# An antibody Fv against an ArsR family transcriptional regulator

An aspartate on a loop was the most distinctive residue of this site, offering its charge beside a stretch of nonpolar side chains. It belonged to an ArsR family transcriptional regulator from a Burkholderiaceae bacterium.

Target sequence: MKLQCKHIPTRPILEFIGSFNGEWCFTFHNHERSVFNVIGDIPWNLALAKMRSLIRRGLVSGCGCGCRGDFVLTEKGKAYLNEAQ

Starting Fv: VH: EVQLQESGPSLVKPSQTLSLTCSVTGDSISLYYWSWIRKFPGNKLEYMGYINFLGLTIYHPSLKSRISITRDTSKNQYYLQLNSVTTEDTATYYCASRLPFVWGAGTTVTVSS VL: DIVLTQSPATLSVTPGDSVSLSCRASQSGGTSLHWYQQKSHESPRLLIKYASRSASGIPSRFSGSGSGTDFTLSINSVETEDFGMYFCQQKNGGEYTFGGGTKLEIK

Computed backbone of the complex, before any changes:
Amino acid sequence: MKLQCKHIPTRPILEFIGSFNGEWCFTFHNHERSVFNVIGDIPWNLALAKMRSLIRRGLVSGCGCGCRGDFVLTEKGKAYLNEAQ
Amino acid sequence: EVQLQESGPSLVKPSQTLSLTCSVTGDSISLYYWSWIRKFPGNKLEYMGYINFLGLTIYHPSLKSRISITRDTSKNQYYLQLNSVTTEDTATYYCASRLPFVWGAGTTVTVSS
Amino acid sequence: DIVLTQSPATLSVTPGDSVSLSCRASQSGGTSLHWYQQKSHESPRLLIKYASRSASGIPSRFSGSGSGTDFTLSINSVETEDFGMYFCQQKNGGEYTFGGGTKLEIK
């Protein structure tokens, strides 16, 4: 089966980003705030596609350009994490 | 809080297959990735591999011909199989979370005639 | 292959002493370096994540520093419960590497 970005779970990524209290998170490897610390070694293109989806949904603010990301939670992203507690 | 518990036989004969189960509570194995690690006599640790949220696996190169990590998401369990074991595979086997590792209790497996 | 070299292999101290444990990586992995404690007959426990951040519930006497290839775990005023093994662990790309460990023992 071909891996698609929709198969990547949303909540773990948002919890990870939120744990840094507004410090920027990234798509590049070997950094404590890299989203790869949560989702493992998946193709870079899919990780980026997932982050673009989170940005489109208004859950994450940042750049989907493929450079760094610079991701932080929006207020909507924080509200998402408070659901179904 | 995520908790991991290994189960399986404590004694396996050479040339047989070592099979272990990791039971996970407090989190779903349909999320993240989930690891197997072993500690040899003499306190040497070896990362064996993981299975991720899609069922895709990564293995240590030295084990790649003999290792299989699988899962059953309905039971929230994942499994280790190590084929054709020798006495060099005697170790304490841990299941662990994604990084940074939360470790299971560990299970000691002796490979002996 | 990446190698993590921990030194010293054994460190004998009296409770109340302050100590530093070294971990040197053969290749830089940024701050993707973690410290675990393993006491006799227990599984490893996370102490310090990403070189310098304390894990939840870890006493403040434990601290970590370093980046790149040179990392240090510091223990201010060692307590009797602190004796045991200490391991560093690096992720660099897809490679997961453990150090050989430092044994902290009572003098």

Nothing was measured in a lab: structures and outcomes alike were computed predictions. HC and LC mark the antibody's heavy and light chains, each numbered sequentially, and residues without either prefix are the target's.

At the start, that aspartate, D41, hydrogen-bonded to HC Y50 and formed a salt bridge with LC K91. HC CDR1 lay against P9, P12 and E15, HC CDR2 reached toward the target's N terminus, and the LC met N30, E32 and N37.

## 1. HC L54F and LC S32N

With HC L54F and LC S32N, the design ranked better than the start and became the current lead. In HC CDR2, leucine had touched L3 and H7, and the larger phenylalanine extended that coverage to M1 and K2. In LC CDR1, asparagine reached N30, where serine had had no stable partner. Either gain could have helped.

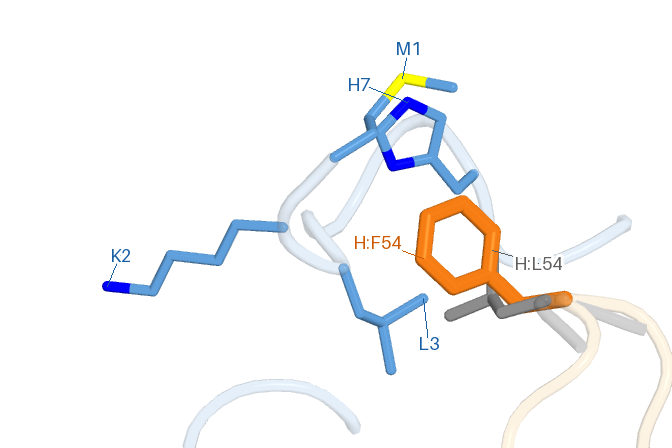
HC L54F, with the old side chain gray, the new one orange, and target residues M1, K2, L3 and H7 blue. Here and below, any dashes link polar atoms that lie close in one sampled model; the discussion ignores those that don't recur across predictions.

## 2. HC L56R and HC P100K

Adding HC L56R and HC P100K improved the modelled interface, and both were carried forward. The arginine traded leucine's contact with L3 for a hydrogen bond to the M1 backbone. In HC CDR3, lysine replaced an unengaged proline and formed a salt bridge with E15, a plausible source of improvement. HC Y33 also shifted from G40 to bond with D41 and the V38 backbone, so the credit could not be assigned.

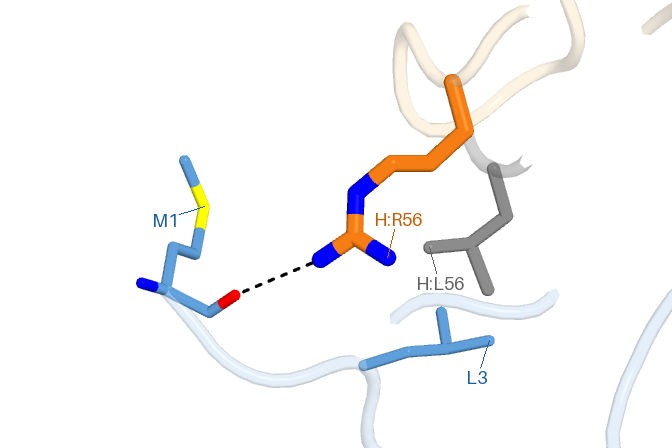
HC L56R beside the target's M1 and L3.

## 3. HC F54L and LC E95L

The reversion HC F54L, paired with LC E95L, ranked worse than the current lead, and neither was kept. Leucine held only L3, giving up M1, K2 and H7, while neighbouring HC F53 lost L3 and H7. LC position 95 made no lasting contact either way, which pointed to the missing ring as the likelier cause.

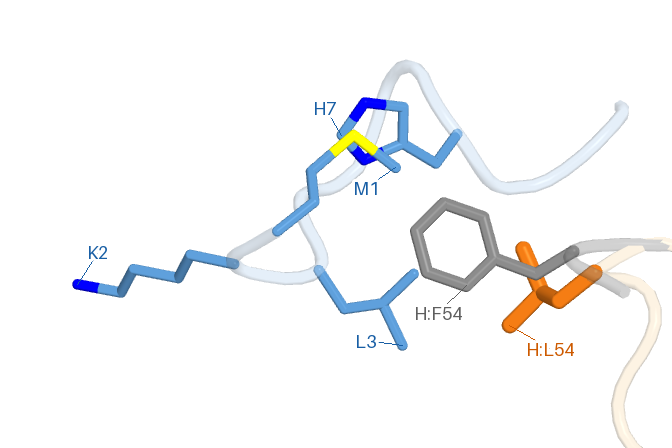
HC F54L with the target's M1, K2, L3 and H7.

## 4. HC L99T and LC G29D

HC L99T and LC G29D together ranked better, making this design the current lead. The contacts did little to explain it. Threonine in HC CDR3 only grazed V38, where leucine had rested, and LC position 29 stayed at the fringe of N30. HC Y50 gained packing against D41, while HC Y33 lost its bond to the V38 backbone.

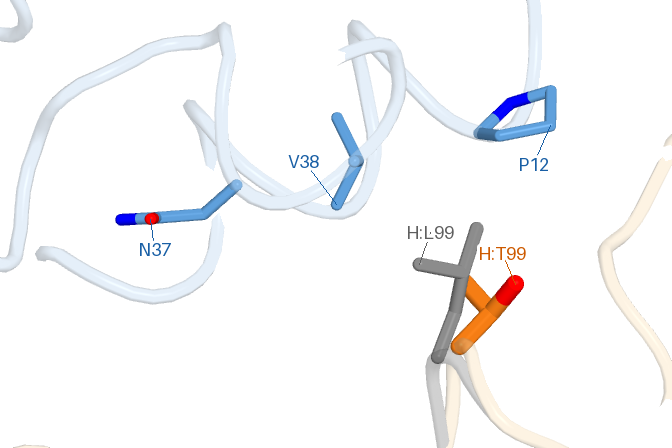
HC L99T near the target's P12, N37 and V38.

## 5. HC N52K and LC D29L

Combining HC N52K with LC D29L made the modelled interface deteriorate sharply, and the current lead stood. The complex could not be placed reliably, leaving only the old contacts to interpret. HC N52 had nestled against D41 and hydrogen-bonded to it, and lysine may have been too long there despite its complementary charge. LC D29 had only brushed N30, though its loss could have contributed.

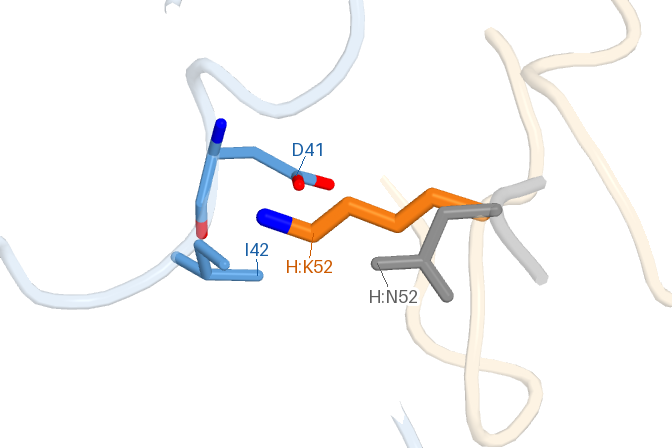
HC N52K laid onto the earlier design's pose, beside the target's D41 and I42.

## 6. HC Y33L and LC D29G

The design carrying HC Y33L and LC D29G ranked worse and was set aside. Tyrosine in HC CDR1 had both packed and hydrogen-bonded with D41, whereas leucine, with no polar group, settled against I39. HC N52 lost its D41 bond too. LC position 29 still just skimmed N30, so the thinner polar network around D41 seemed the better explanation.

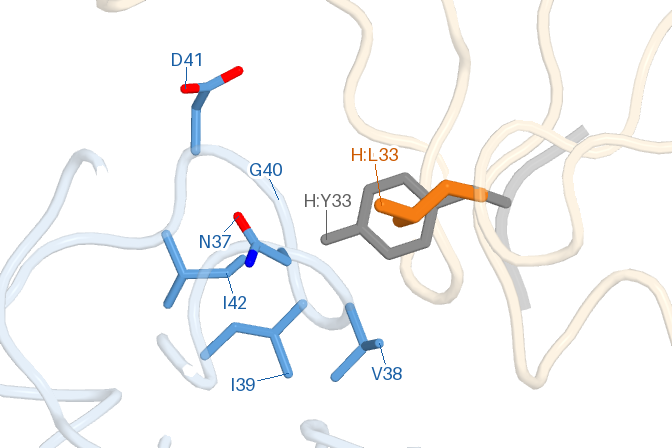
HC Y33L along the target's stretch from N37 to I42.

## 7. HC F54L and LC Y50N

HC F54L with LC Y50N ranked far worse, leaving the current lead in place. Leucine again surrendered M1 and K2, and HC F53 again lost L3 and H7. In LC CDR2, tyrosine had spanned E32 and N37, but the smaller asparagine reached only E32. Removing aromatic surface from separate parts of the site probably compounded the cost.

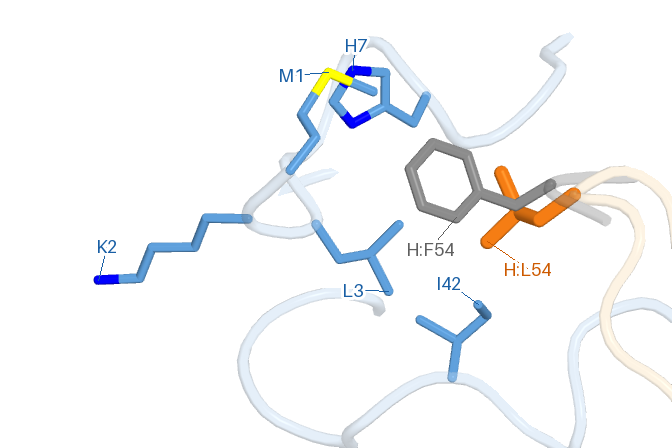
HC F54L among the target's M1, K2, L3, H7 and I42.

## 8. HC Y32F and HC Y33W

Under HC Y32F and HC Y33W, the modelled interface deteriorated greatly, and both were dropped. Phenylalanine stayed on P12 but, lacking a hydroxyl, lost the hydrogen bond to E15. Tryptophan lay against V38 and I39 instead of bonding to D41. Both positions remained aromatic, suggesting that a ring alone was insufficient beside these carboxylates, although tryptophan's bulk may also have mattered.

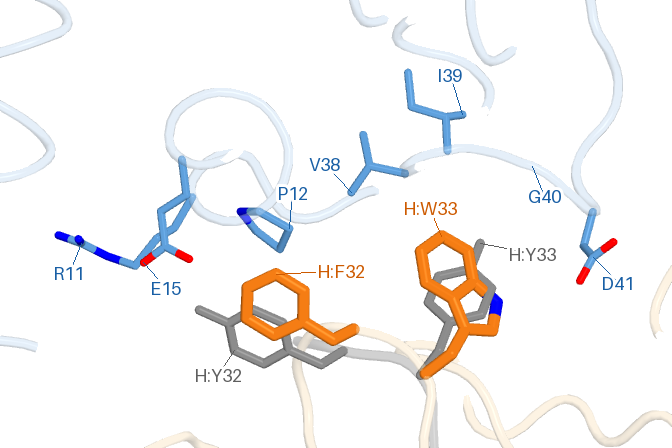
HC Y33W and HC Y32F with target residues including P12, E15, V38, I39 and D41.

## 9. HC K100R and LC R53G

Next came HC K100R and LC R53G, which ranked far worse and were not retained. The new HC arginine preserved the E15 salt bridge. In the current lead, LC R53 had leaned on F20 and paired with E23 and E32, despite the like charge of R33 nearby. Glycine left only a faint touch on E32, so abandoning that acidic patch was the likelier problem.

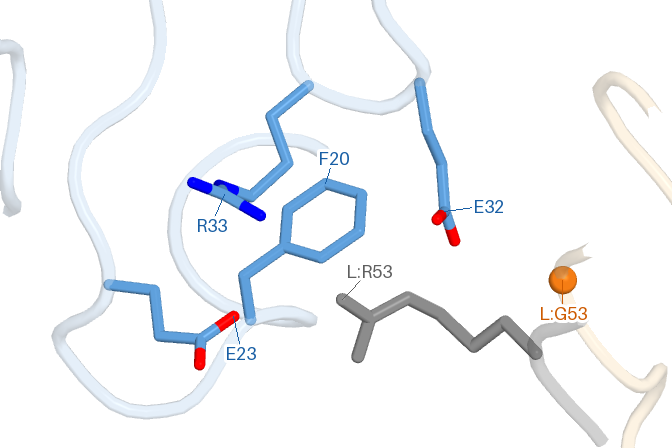
LC R53G facing the target's F20, E23, E32 and R33.

## 10. HC L31I and HC F54M

HC L31I plus HC F54M ranked far below the current lead, which stayed unchanged. No trustworthy pose emerged. HC L31 had rested on P9, and HC F54 had covered M1, K2, L3 and H7. Both replacements were hydrophobic, so shape may have been the issue: isoleucine branches closer to the backbone, and flexible methionine lacks a flat face.

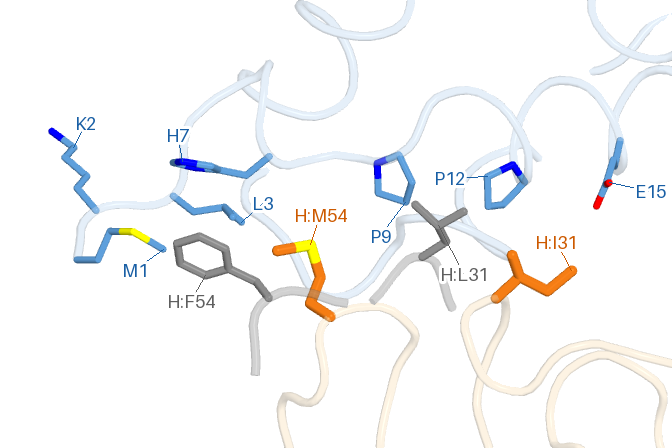
HC F54M and HC L31I with target residues including M1, K2, L3, H7 and P9.

## 11. LC T31S and LC K91R

LC T31S and LC K91R left the ranking about the same and were not adopted. Serine, like threonine, scarcely met E32. In the current lead, LC K91 of CDR3 had hydrogen-bonded to the N37 backbone, whereas arginine merely brushed F36 and N37. That bond appeared dispensable, at least with the positive charge preserved.

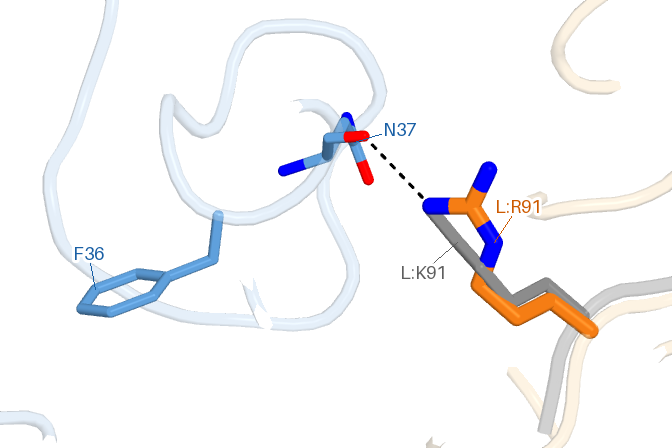
LC K91R next to the target's F36 and N37.

## 12. HC F54L and HC R56I

When HC F54L was joined by HC R56I, the modelled interface deteriorated severely, and neither was kept. Leucine lost M1 and K2. HC R56 had by now been bonding to the D41 backbone, which isoleucine's side chain could not do, and the replacement touched L3 instead. HC Y33 also let go of D41 and HC Y50 lost its packing there, suggesting damage at both the aspartate and the N terminus.

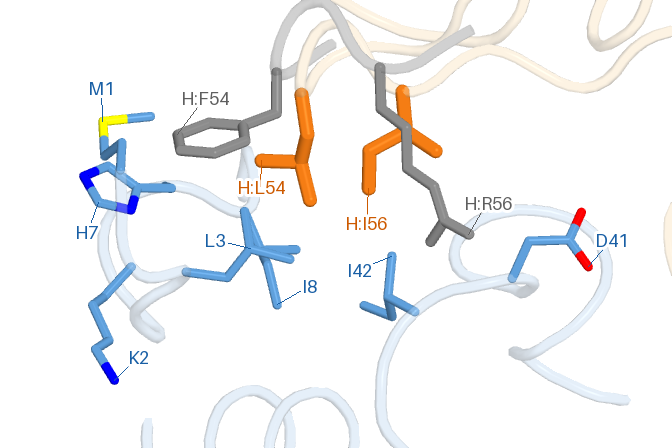
HC F54L and HC R56I with target residues including M1, K2, L3, H7 and D41.

## 13. HC F53R and LC S52D

A design with HC F53R and LC S52D ranked far worse and was discarded. Its pose was too uncertain to read. HC F53 had sat among L3, H7, I8, P9 and I42, a largely nonpolar cluster likely to accommodate a charged arginine poorly. LC S52 had made no regular contact, though a new negative charge near the acidic patch might also have hurt.

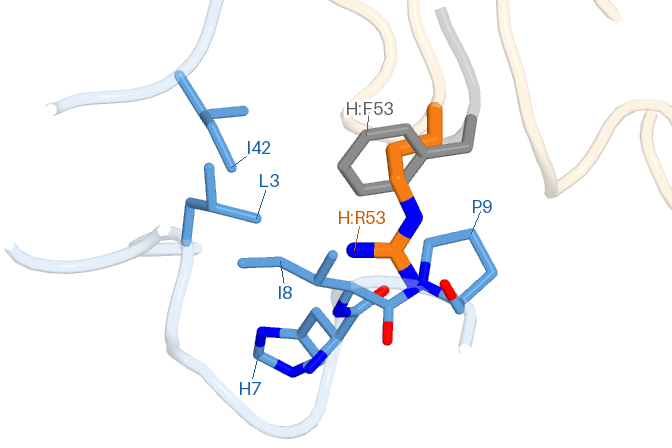
HC F53R laid onto the earlier design's pose, among the target's L3, H7, I8, P9 and I42.

## 14. HC L31W and LC K91Y

The pairing of HC L31W and LC K91Y ranked far worse, so the current lead remained. Tryptophan kept P9 and added R11, P12 and Q85, but HC F53 lost L3 and H7, HC Y33 lost its D41 bond, and HC D27 approached the like-charged E15. The LC tyrosine gave up lysine's charge and N37 backbone bond without finding a partner. The extra bulk may have displaced more useful contacts than it added.

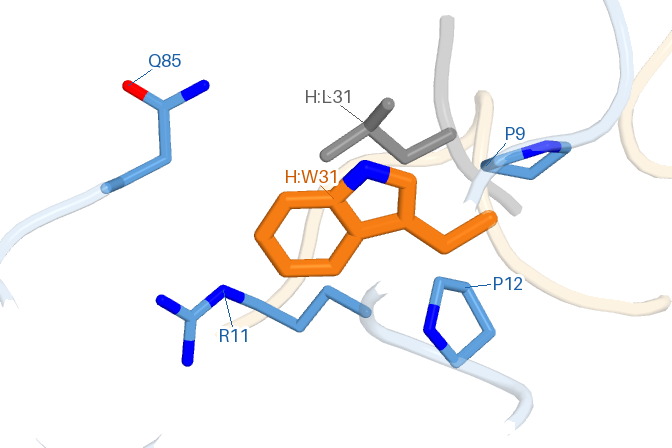
HC L31W beside the target's P9, R11, P12 and Q85.

## 15. HC L31D and HC F54L

With HC L31D and HC F54L, the modelled interface deteriorated steeply, and both were rejected. Aspartate touched P12 in place of P9, putting a negative charge on a nonpolar surface not far from E15. Leucine again relinquished M1 and K2, HC F53 slipped from L3 and H7 toward I39, and HC Y33 lost its D41 bond. Either mutation could have driven the decline.

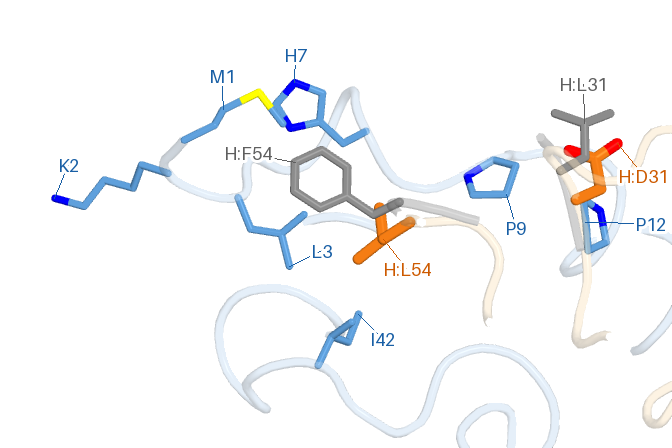
HC F54L and HC L31D with target residues including M1, K2, L3, H7, P9 and P12.

## 16. HC Y33K and LC Y50R

HC Y33K together with LC Y50R ranked far worse and did not replace the current lead. There was no dependable pose. The HC tyrosine had engaged D41, and the LC tyrosine had lain across E32 and N37. Although each faced an acidic residue, flexible cations apparently could not stand in for the rings at one or both positions.

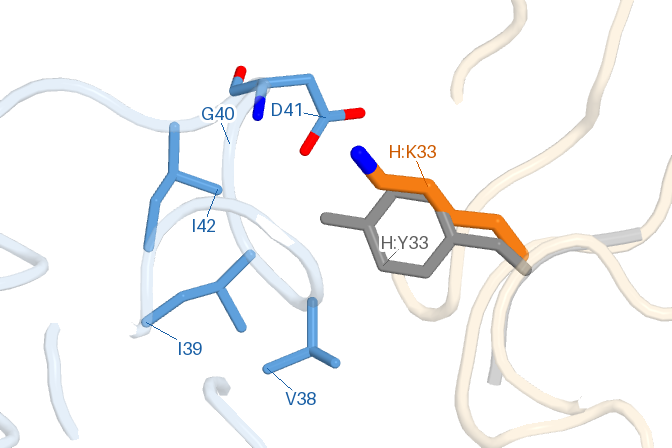
HC Y33K laid onto the earlier design's pose, along the target's stretch from V38 to I42.

## What the predictions favored

Design 4 was the best overall, ranking far better than the start with a confidently predicted interface. It carried HC L54F, HC L56R, HC L99T, HC P100K, LC G29D and LC S32N.

Final Fv: VH: EVQLQESGPSLVKPSQTLSLTCSVTGDSISLYYWSWIRKFPGNKLEYMGYINFFGRTIYHPSLKSRISITRDTSKNQYYLQLNSVTTEDTATYYCASRTKFVWGAGTTVTVSS VL: DIVLTQSPATLSVTPGDSVSLSCRASQSDGTNLHWYQQKSHESPRLLIKYASRSASGIPSRFSGSGSGTDFTLSINSVETEDFGMYFCQQKNGGEYTFGGGTKLEIK

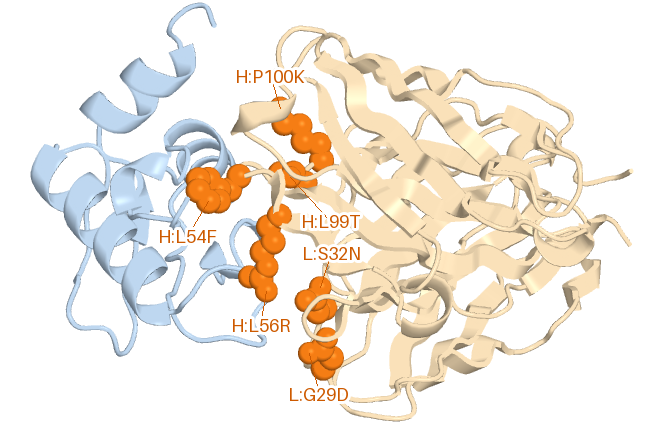
The whole final complex, with the target pale blue, the binder pale orange and side chains that differ from the start as orange spheres.

Because mutations always came in pairs, preferences at single positions remained inferences. The predictions favored phenylalanines at HC 53 and HC 54 over the target's N-terminal segment, with leucine at HC 31 against P9. Every design that gave up HC F54 ranked worse, whatever accompanied the change.

Around D41, they favored well-fitted hydrogen-bond donors: HC Y33, HC Y50 and HC N52, with HC R56 reaching the backbone. The glutamates were best served by a tyrosine beside a cation, HC Y32 and HC K100 at E15, and LC Y50 and LC R53 at E32, with the arginine also reaching E23. LC 91 tolerated lysine or arginine.

The changes to avoid, by these predictions, were charges on the nonpolar patch, extra bulk at HC 31, removal of the interface arginines, and replacement of the fitted tyrosines or HC N52, even by a cation facing an acid.